# Fitting a nanobody to a helical surface of a Pseudomonas DUF2513 protein

How does a binder grip a surface that is partly oily and partly polar? The site on our target, a DUF2513 domain-containing protein from Pseudomonas, mixes leucines, alanines and a phenylalanine with histidine and arginine. Hydrocarbon gains from being buried, while a polar group that loses its water needs a new partner.

The target sequence: MDIEHNAKNLLFLIAQLSADHPKSSAQLHGKPDDVLAGLRQLHLLHLITGTITHGSIKDPLGYQWASAENILLTKRGEAFKPV

The starting nanobody (VHH): EVQLVESGGGLVKPGGSLRLSCAASGFTSSNPIMAWFRQAPGKEREFVSAIFSTGITLFADSVKGRFTISRDNAKNSLYLQMNSLRAEDTAVYYCAALLSGPSNSAQDYWGQGTLVTVSS

Here is the predicted structure of the unmutated complex.
């Protein structure tokens, strides 16, 4: 995923999330791999919280995500949401 | 202690340009997300642009194509180049540094802001 695609994916995911209505990774629009990779990045950056289920595949950033539940924006994450 | 000081705001006519600067100091270890936010009178603070430690840049749709963001790690400075300015860009612009603190806690730092007025 190139830099421009990754940035667009992160903002696309943030726009679908909120601080008060939890969602699962399955409820988010986008290609499943892009959704999970983007959510992992948002989590590492403290933009979201959630309950993560890891898969068996490992890359340099750790285990890839298989799914996530109870996903909410943090206070920091809310700041990036479009007005 | 992290300190952020914005500069470069002022009065400019529609279609004009300004370059905002943010001098940052006091970082000890992490590579923060550096970001610009703005707040117009009577509105909530809104995201403008960010640059991540990976080099990824983000832009609000309202400014994409008109604004660019960069940073100079040697000077610990963040820049926002604003072109094709419109009246709706009038706001106080804030620099932010979004760090991970002890135990992976979020630690957010904000400057005092610099006023940009776009008016005829």
């Amino acid at each position: 995923m190139d830099i421009e695609h990754n940035a667009k994916n992160l903002l696309f995911l943030i726009a679908q999330l909120s601080a008060d209505h939890p969602k699962s990774s399955a409820q988010l629009h986008g290609k499943p791999d892009d959704v999970l990779a983007g959510l992992r990045q948002l989590h590492l950056l403290h933009l979201i919280t959630g309950t993560i289920t890891h898969g068996s595949i490992k890359d340099p950033l750790g285990y890839q995500w298989a799914s996530a539940e109870n996903i909410l924006l943090t206070k920091r994450g809310e700041a990036f949401k479009p007005v | 202690e992290v300190q952020l000081v914005e500069s470069g705001g002022g009065l400019v006519k529609p279609g004009g340009s300004l370059r905002l600067s943010c001098a940052a100091s006091g970082f000890t270890s992490s590579n923060p997300i550096m970001a610009w936010f703005r707040q117009a009178p009577g509105k909530e603070r809104e995201f403008v642009s960010a640059i991540f430690s990976t080099g990824i840049t983000l832009f609000a749709d309202s400014v994409k194509g008109r604004f660019t963001i960069s940073r100079d790690n040697a000077k610990n400075s963040l820049y926002l180049q604003m072109n094709s300015l419109r009246a709706e860009d009038t706001a106080v612009y804030y620099c932010a540094a979004l760090l991970s603190g002890p135990s992976n806690s979020a630690q957010d730092y904000w400057g005092q802001g610099t006023l940009v007025t776009v008016s005829s």

All structures and outcomes here come from computation, with no experiment behind them. Numbering runs sequentially along each chain and follows no antibody scheme. The starting design, which cannot be placed reliably on the target, is our first running best.

## The CDR3 and CDR2 loops

What does A106→H do in the binder's CDR3? By the score, it makes little difference. The variant does acquire a defined pose, with H106 hydrogen-bonding to the backbone and side chain of target H43 and resting against target H43 and L44. These contacts bring no clear advantage, so A106 stays.

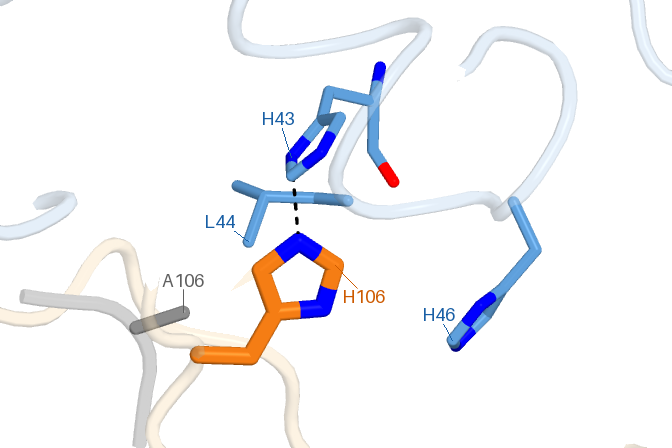
A106→H near target H43, L44 and H46, with the old side chain gray, the new one orange and target residues blue. Each close-up shows one of several predicted models, with close polar atoms joined by dashes; the text counts only contacts that most of the models share.

What about a positive charge in the same loop, N104→R? Predicted binding is essentially unchanged. Neither version settles into a reliable pose, leaving no contacts to compare, and N104 is retained.

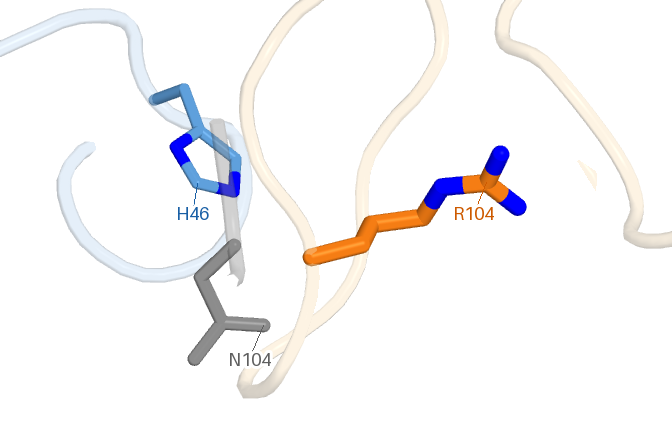
N104→R, shown with target H46.

What if we combine F52→L in CDR2 with S100→V in CDR3? The pair is predicted to stabilize the complex and becomes the running best. A defined pose appears, with binder L52 against target L45 and binder V100 against target H46. Compact nonpolar side chains plausibly suit this patch, though we cannot credit either mutation alone.

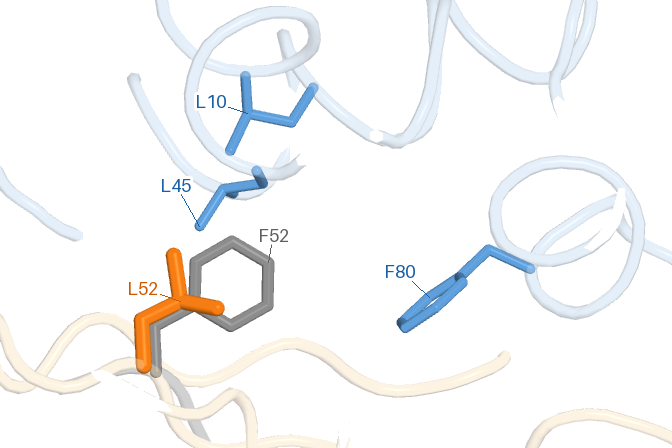
F52→L, shown with target L10, L45 and F80.

How does a larger side chain, L99→W, fare in CDR3? It is predicted to strengthen binding and is carried forward. Both leucine and tryptophan hydrogen-bond to target R76 through their own backbone, so the contacts do not explain the gain.

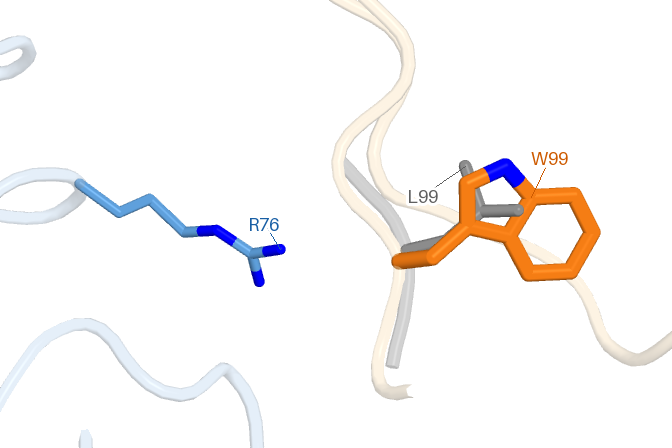
L99→W beside target R76.

## CDR1 and its neighbouring loops

What follows from P32→Y in CDR1? This variant is far inferior by the score. Binder P32 has no lasting contact with the target, yet with tyrosine the pose becomes uncertain. Proline restricts the backbone, so loop shape may be involved, but no lost contact at this position accounts for the result.

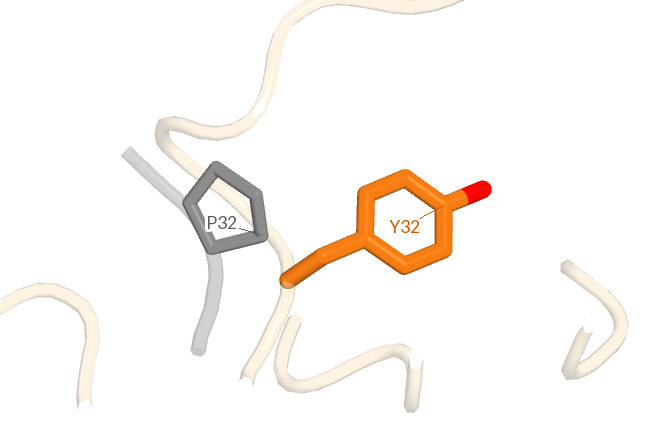
P32→Y in the binder's CDR1.

Can we enlarge one leucine and shrink another, with L58→F in CDR2 and L98→V in CDR3? Doing so is predicted to weaken binding greatly. In the running best, L58 nestles among target A7, L11 and F80, while L98 lies against target R76 and F80. The variant has no dependable pose. Phenylalanine may crowd its space, valine may fall short, or both.

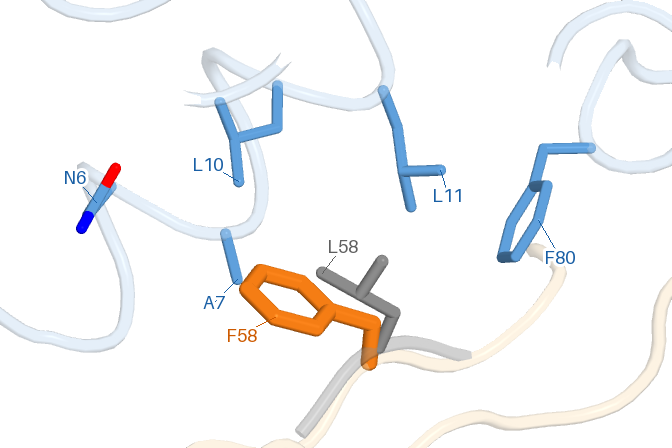
L58→F among target N6, A7, L10, L11 and F80.

And if L58→T is paired with N104→L in CDR3? The complex is predicted to be strongly destabilized, and its geometry is no longer clear. Threonine offers less hydrocarbon to the patch that binder L58 covers. Binder N104 hydrogen-bonds to target H46 through both backbone and side chain, and a leucine side chain cannot do this. Either loss could matter.

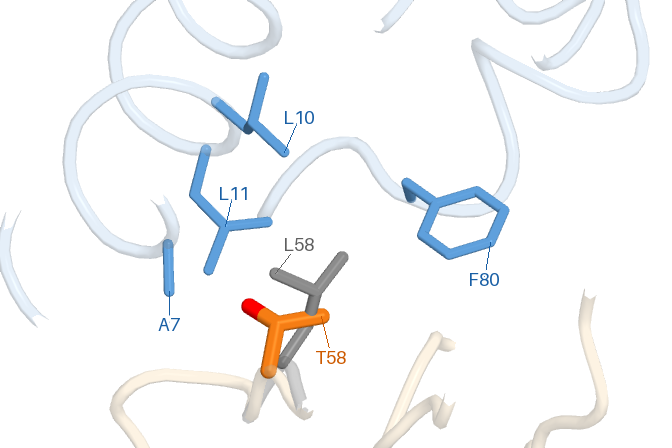
L58→T, shown with target A7, L10, L11 and F80.

## Around target H46

What happens with N104→Q alone, which keeps the amide and adds a methylene? It is predicted to weaken binding sharply. Where asparagine hydrogen-bonds to target H46, glutamine holds no consistent contact with the target. Since the functional group is the same, reach and geometry are the likely issue.

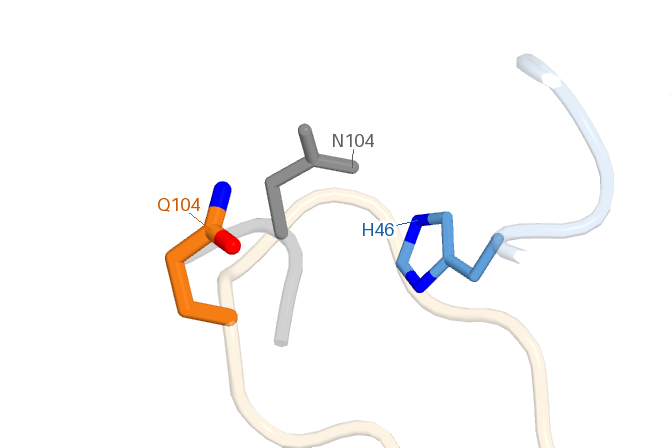
N104→Q beside target H46.

How does CDR3 respond to an acid, G101→D? The variant is about level by the score, and the running best keeps its glycine. G101 makes no persistent contact, and D101 only grazes target H46, which suggests that this position contributes little directly.

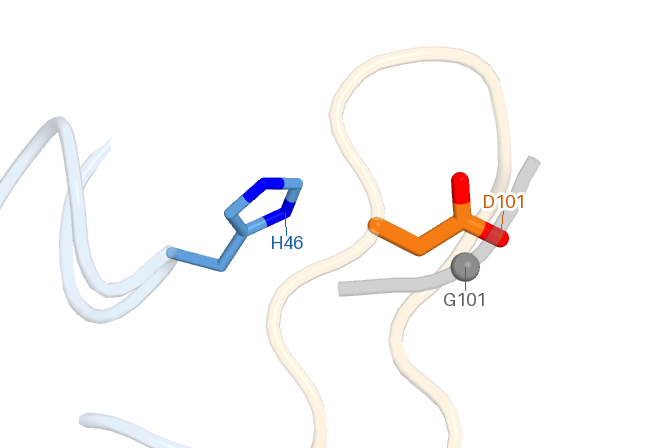
G101→D, shown with target H46.

What does extra hydrocarbon do, through A50→I in CDR2 and V100→L in CDR3? Together they are predicted to destabilize the complex severely. Beforehand, binder A50 just brushes target F80 and binder V100 sits against target H46; afterward, the binder cannot be placed with confidence. One or both positions may lack room for a larger group.

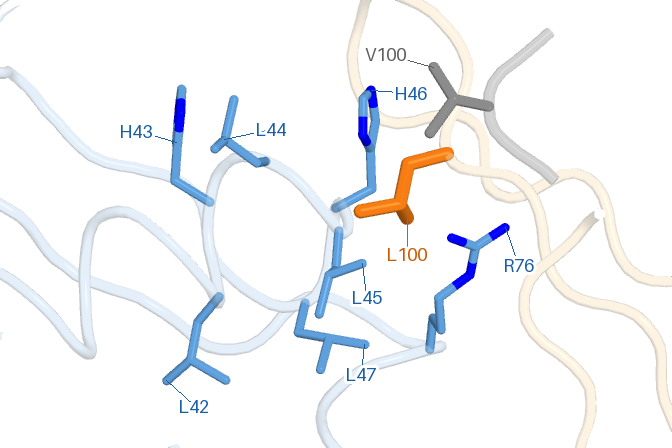
V100→L, shown with target L42 through L47 and R76.

## The target's helices and the loop between them

What comes of I56→S in CDR2 together with S105→Y in CDR3? The result is much inferior by the score. Binder I56 had covered target A7, binder S105 had lightly met target H46, and now no reliable pose remains. Serine may give up useful nonpolar contact, or tyrosine may be too bulky; this variant cannot separate the two.

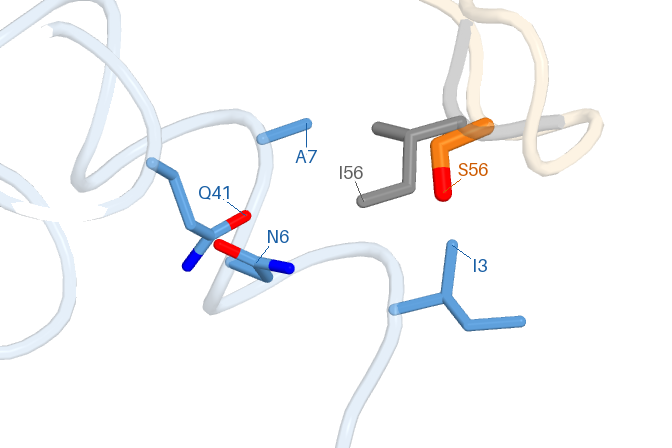
I56→S near target I3, N6, A7 and Q41.

Can an aromatic and an acid trade places in CDR3, as W99→D and D108→Y? The exchange is predicted to weaken binding by a wide margin. In the running best, the W99 backbone hydrogen-bonds to target R76, and D108 forms a salt bridge with that arginine. Tyrosine cannot supply the charge, and the lack of a settled pose suggests that the relocated acid does not compensate.

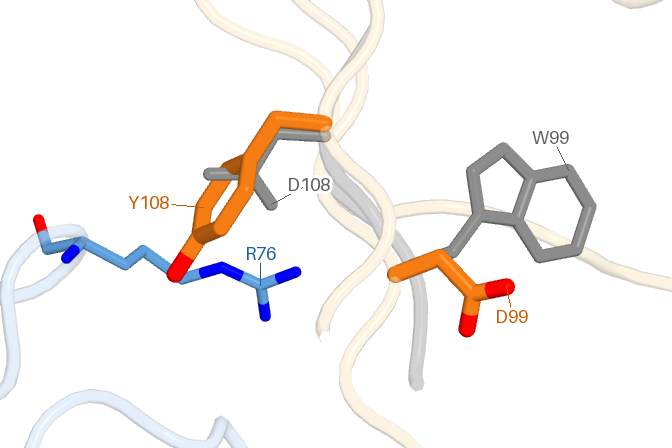
W99→D and D108→Y, shown with target R76.

What would you expect from P32→Y and G101→D together? The combination is predicted to strengthen binding, and both join the running best. Neither original residue held a steady contact; now Y32 skims target L45 and D101 still holds none. The gains lie elsewhere: binder I33 meets target L47 and F80, and binder V100 reaches target L45.

On the same background, P32→Y alone was far inferior and G101→D alone was neutral, so the benefit belongs to the pair. Perhaps they jointly reposition CDR1 and CDR3.

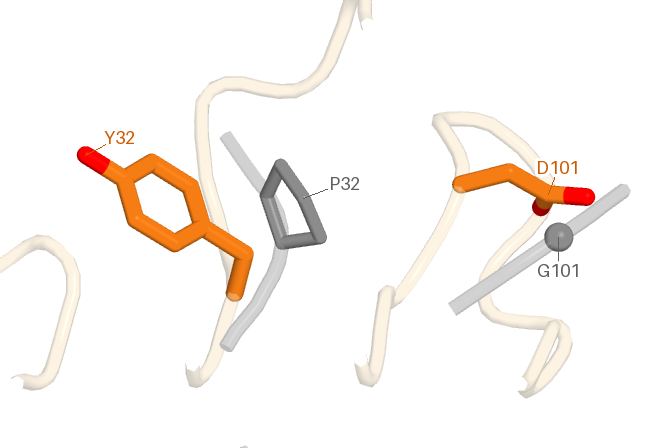
P32→Y and G101→D on the binder.

## CDR3 and CDR2 across the site

How do N104→H and A106→Q, both polar replacements in CDR3, compare? They are predicted to destabilize the complex markedly. Binder N104 had hydrogen-bonded to target H46 while binder A106 rested against it, and neither replacement keeps a stable target contact. This fits a need for asparagine's particular shape, although the glutamine may share the blame.

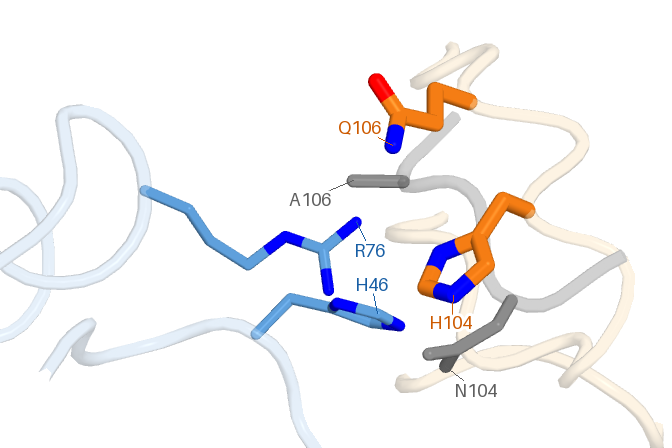
N104→H and A106→Q near target H46 and R76.

What of F59→Y in CDR2 with L98→H in CDR3? By the score, this variant is far inferior. Binder F59 only grazes target L11, whereas binder L98 presses against target R76 and F80, and with both changed the pose is uncertain. A polar ring in place of leucine is a plausible cause, but the tyrosine cannot be excluded.

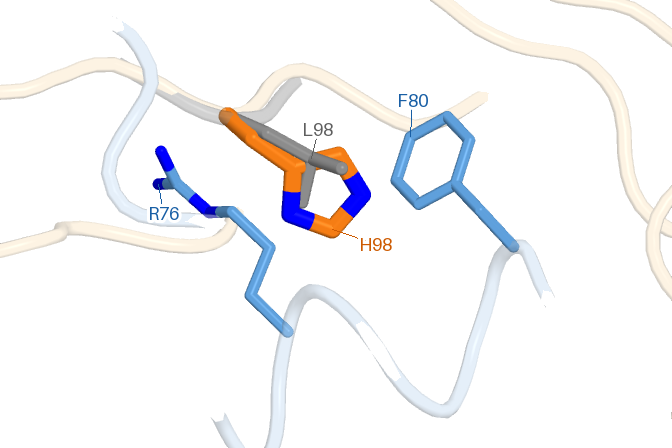
L98→H, shown with target R76 and F80.

And F59→M by itself? Predicted binding stays about the same, so F59 remains. Methionine makes the same glancing contact with target L11, suggesting that the aromatic ring is dispensable here.

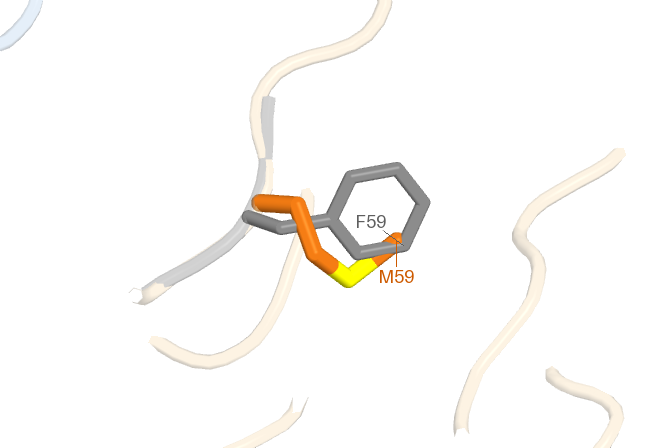
F59→M in the binder's CDR2.

What do I56→P in CDR2 and D108→N in CDR3 bring? They are predicted to weaken binding greatly. The running best sets I56 against target A7 and pairs D108 with target R76, while the variant has no trustworthy pose. Proline may distort the loop, and asparagine keeps roughly the shape of aspartate without its charge. Either could explain the drop.

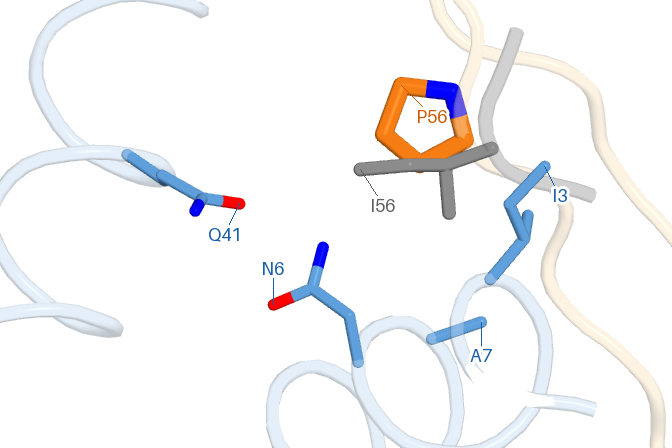
I56→P near target I3, N6, A7 and Q41.

## What the whole interface asks of a binder

The best design overall carries P32→Y, F52→L, L99→W, S100→V and G101→D. It is far superior to the start by the score, and its interface is predicted with confidence.

Its sequence: EVQLVESGGGLVKPGGSLRLSCAASGFTSSNYIMAWFRQAPGKEREFVSAILSTGITLFADSVKGRFTISRDNAKNSLYLQMNSLRAEDTAVYYCAALWVDPSNSAQDYWGQGTLVTVSS

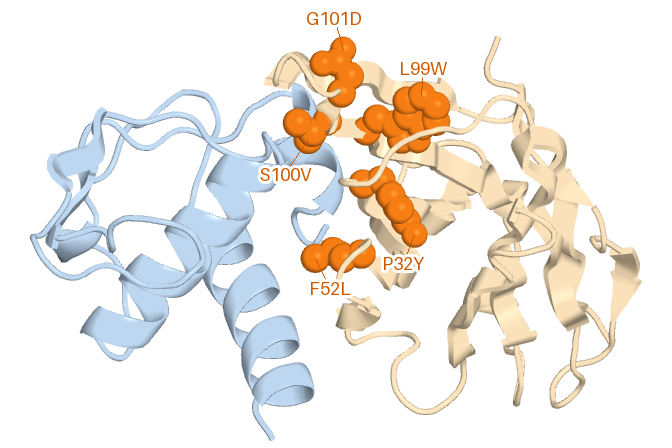
The final complex, with the target pale blue, the binder pale orange and side chains that differ from the start as orange spheres.

So what does this target want? The predictions favor broad nonpolar coverage. Binder I56 and L58 cover target A7, with L58 also reaching target L11. Binder I33, L52 and V100 gather around target L45, while binder I33 and L98 meet target F80. The framework joins in, placing F37 against target A79 and F80, F47 against target L11 and F80, and E46 against target V83.

For the polar residues, the predictions favor closely matched partners. Target H46 takes hydrogen bonds from an asparagine at binder position 104, with the compact V100 and A106 alongside. Target R76 pairs with an acid at binder position 108 and with the backbone at 99, where tryptophan is preferred to leucine.

They disfavor lengthening or otherwise displacing the amide of binder N104, and introducing Y32 without D101. Paired mutations also counsel, less certainly, against enlarging binder A50 and V100, removing the charge of D108, or replacing the aliphatic side chains of I56, L58 and L98.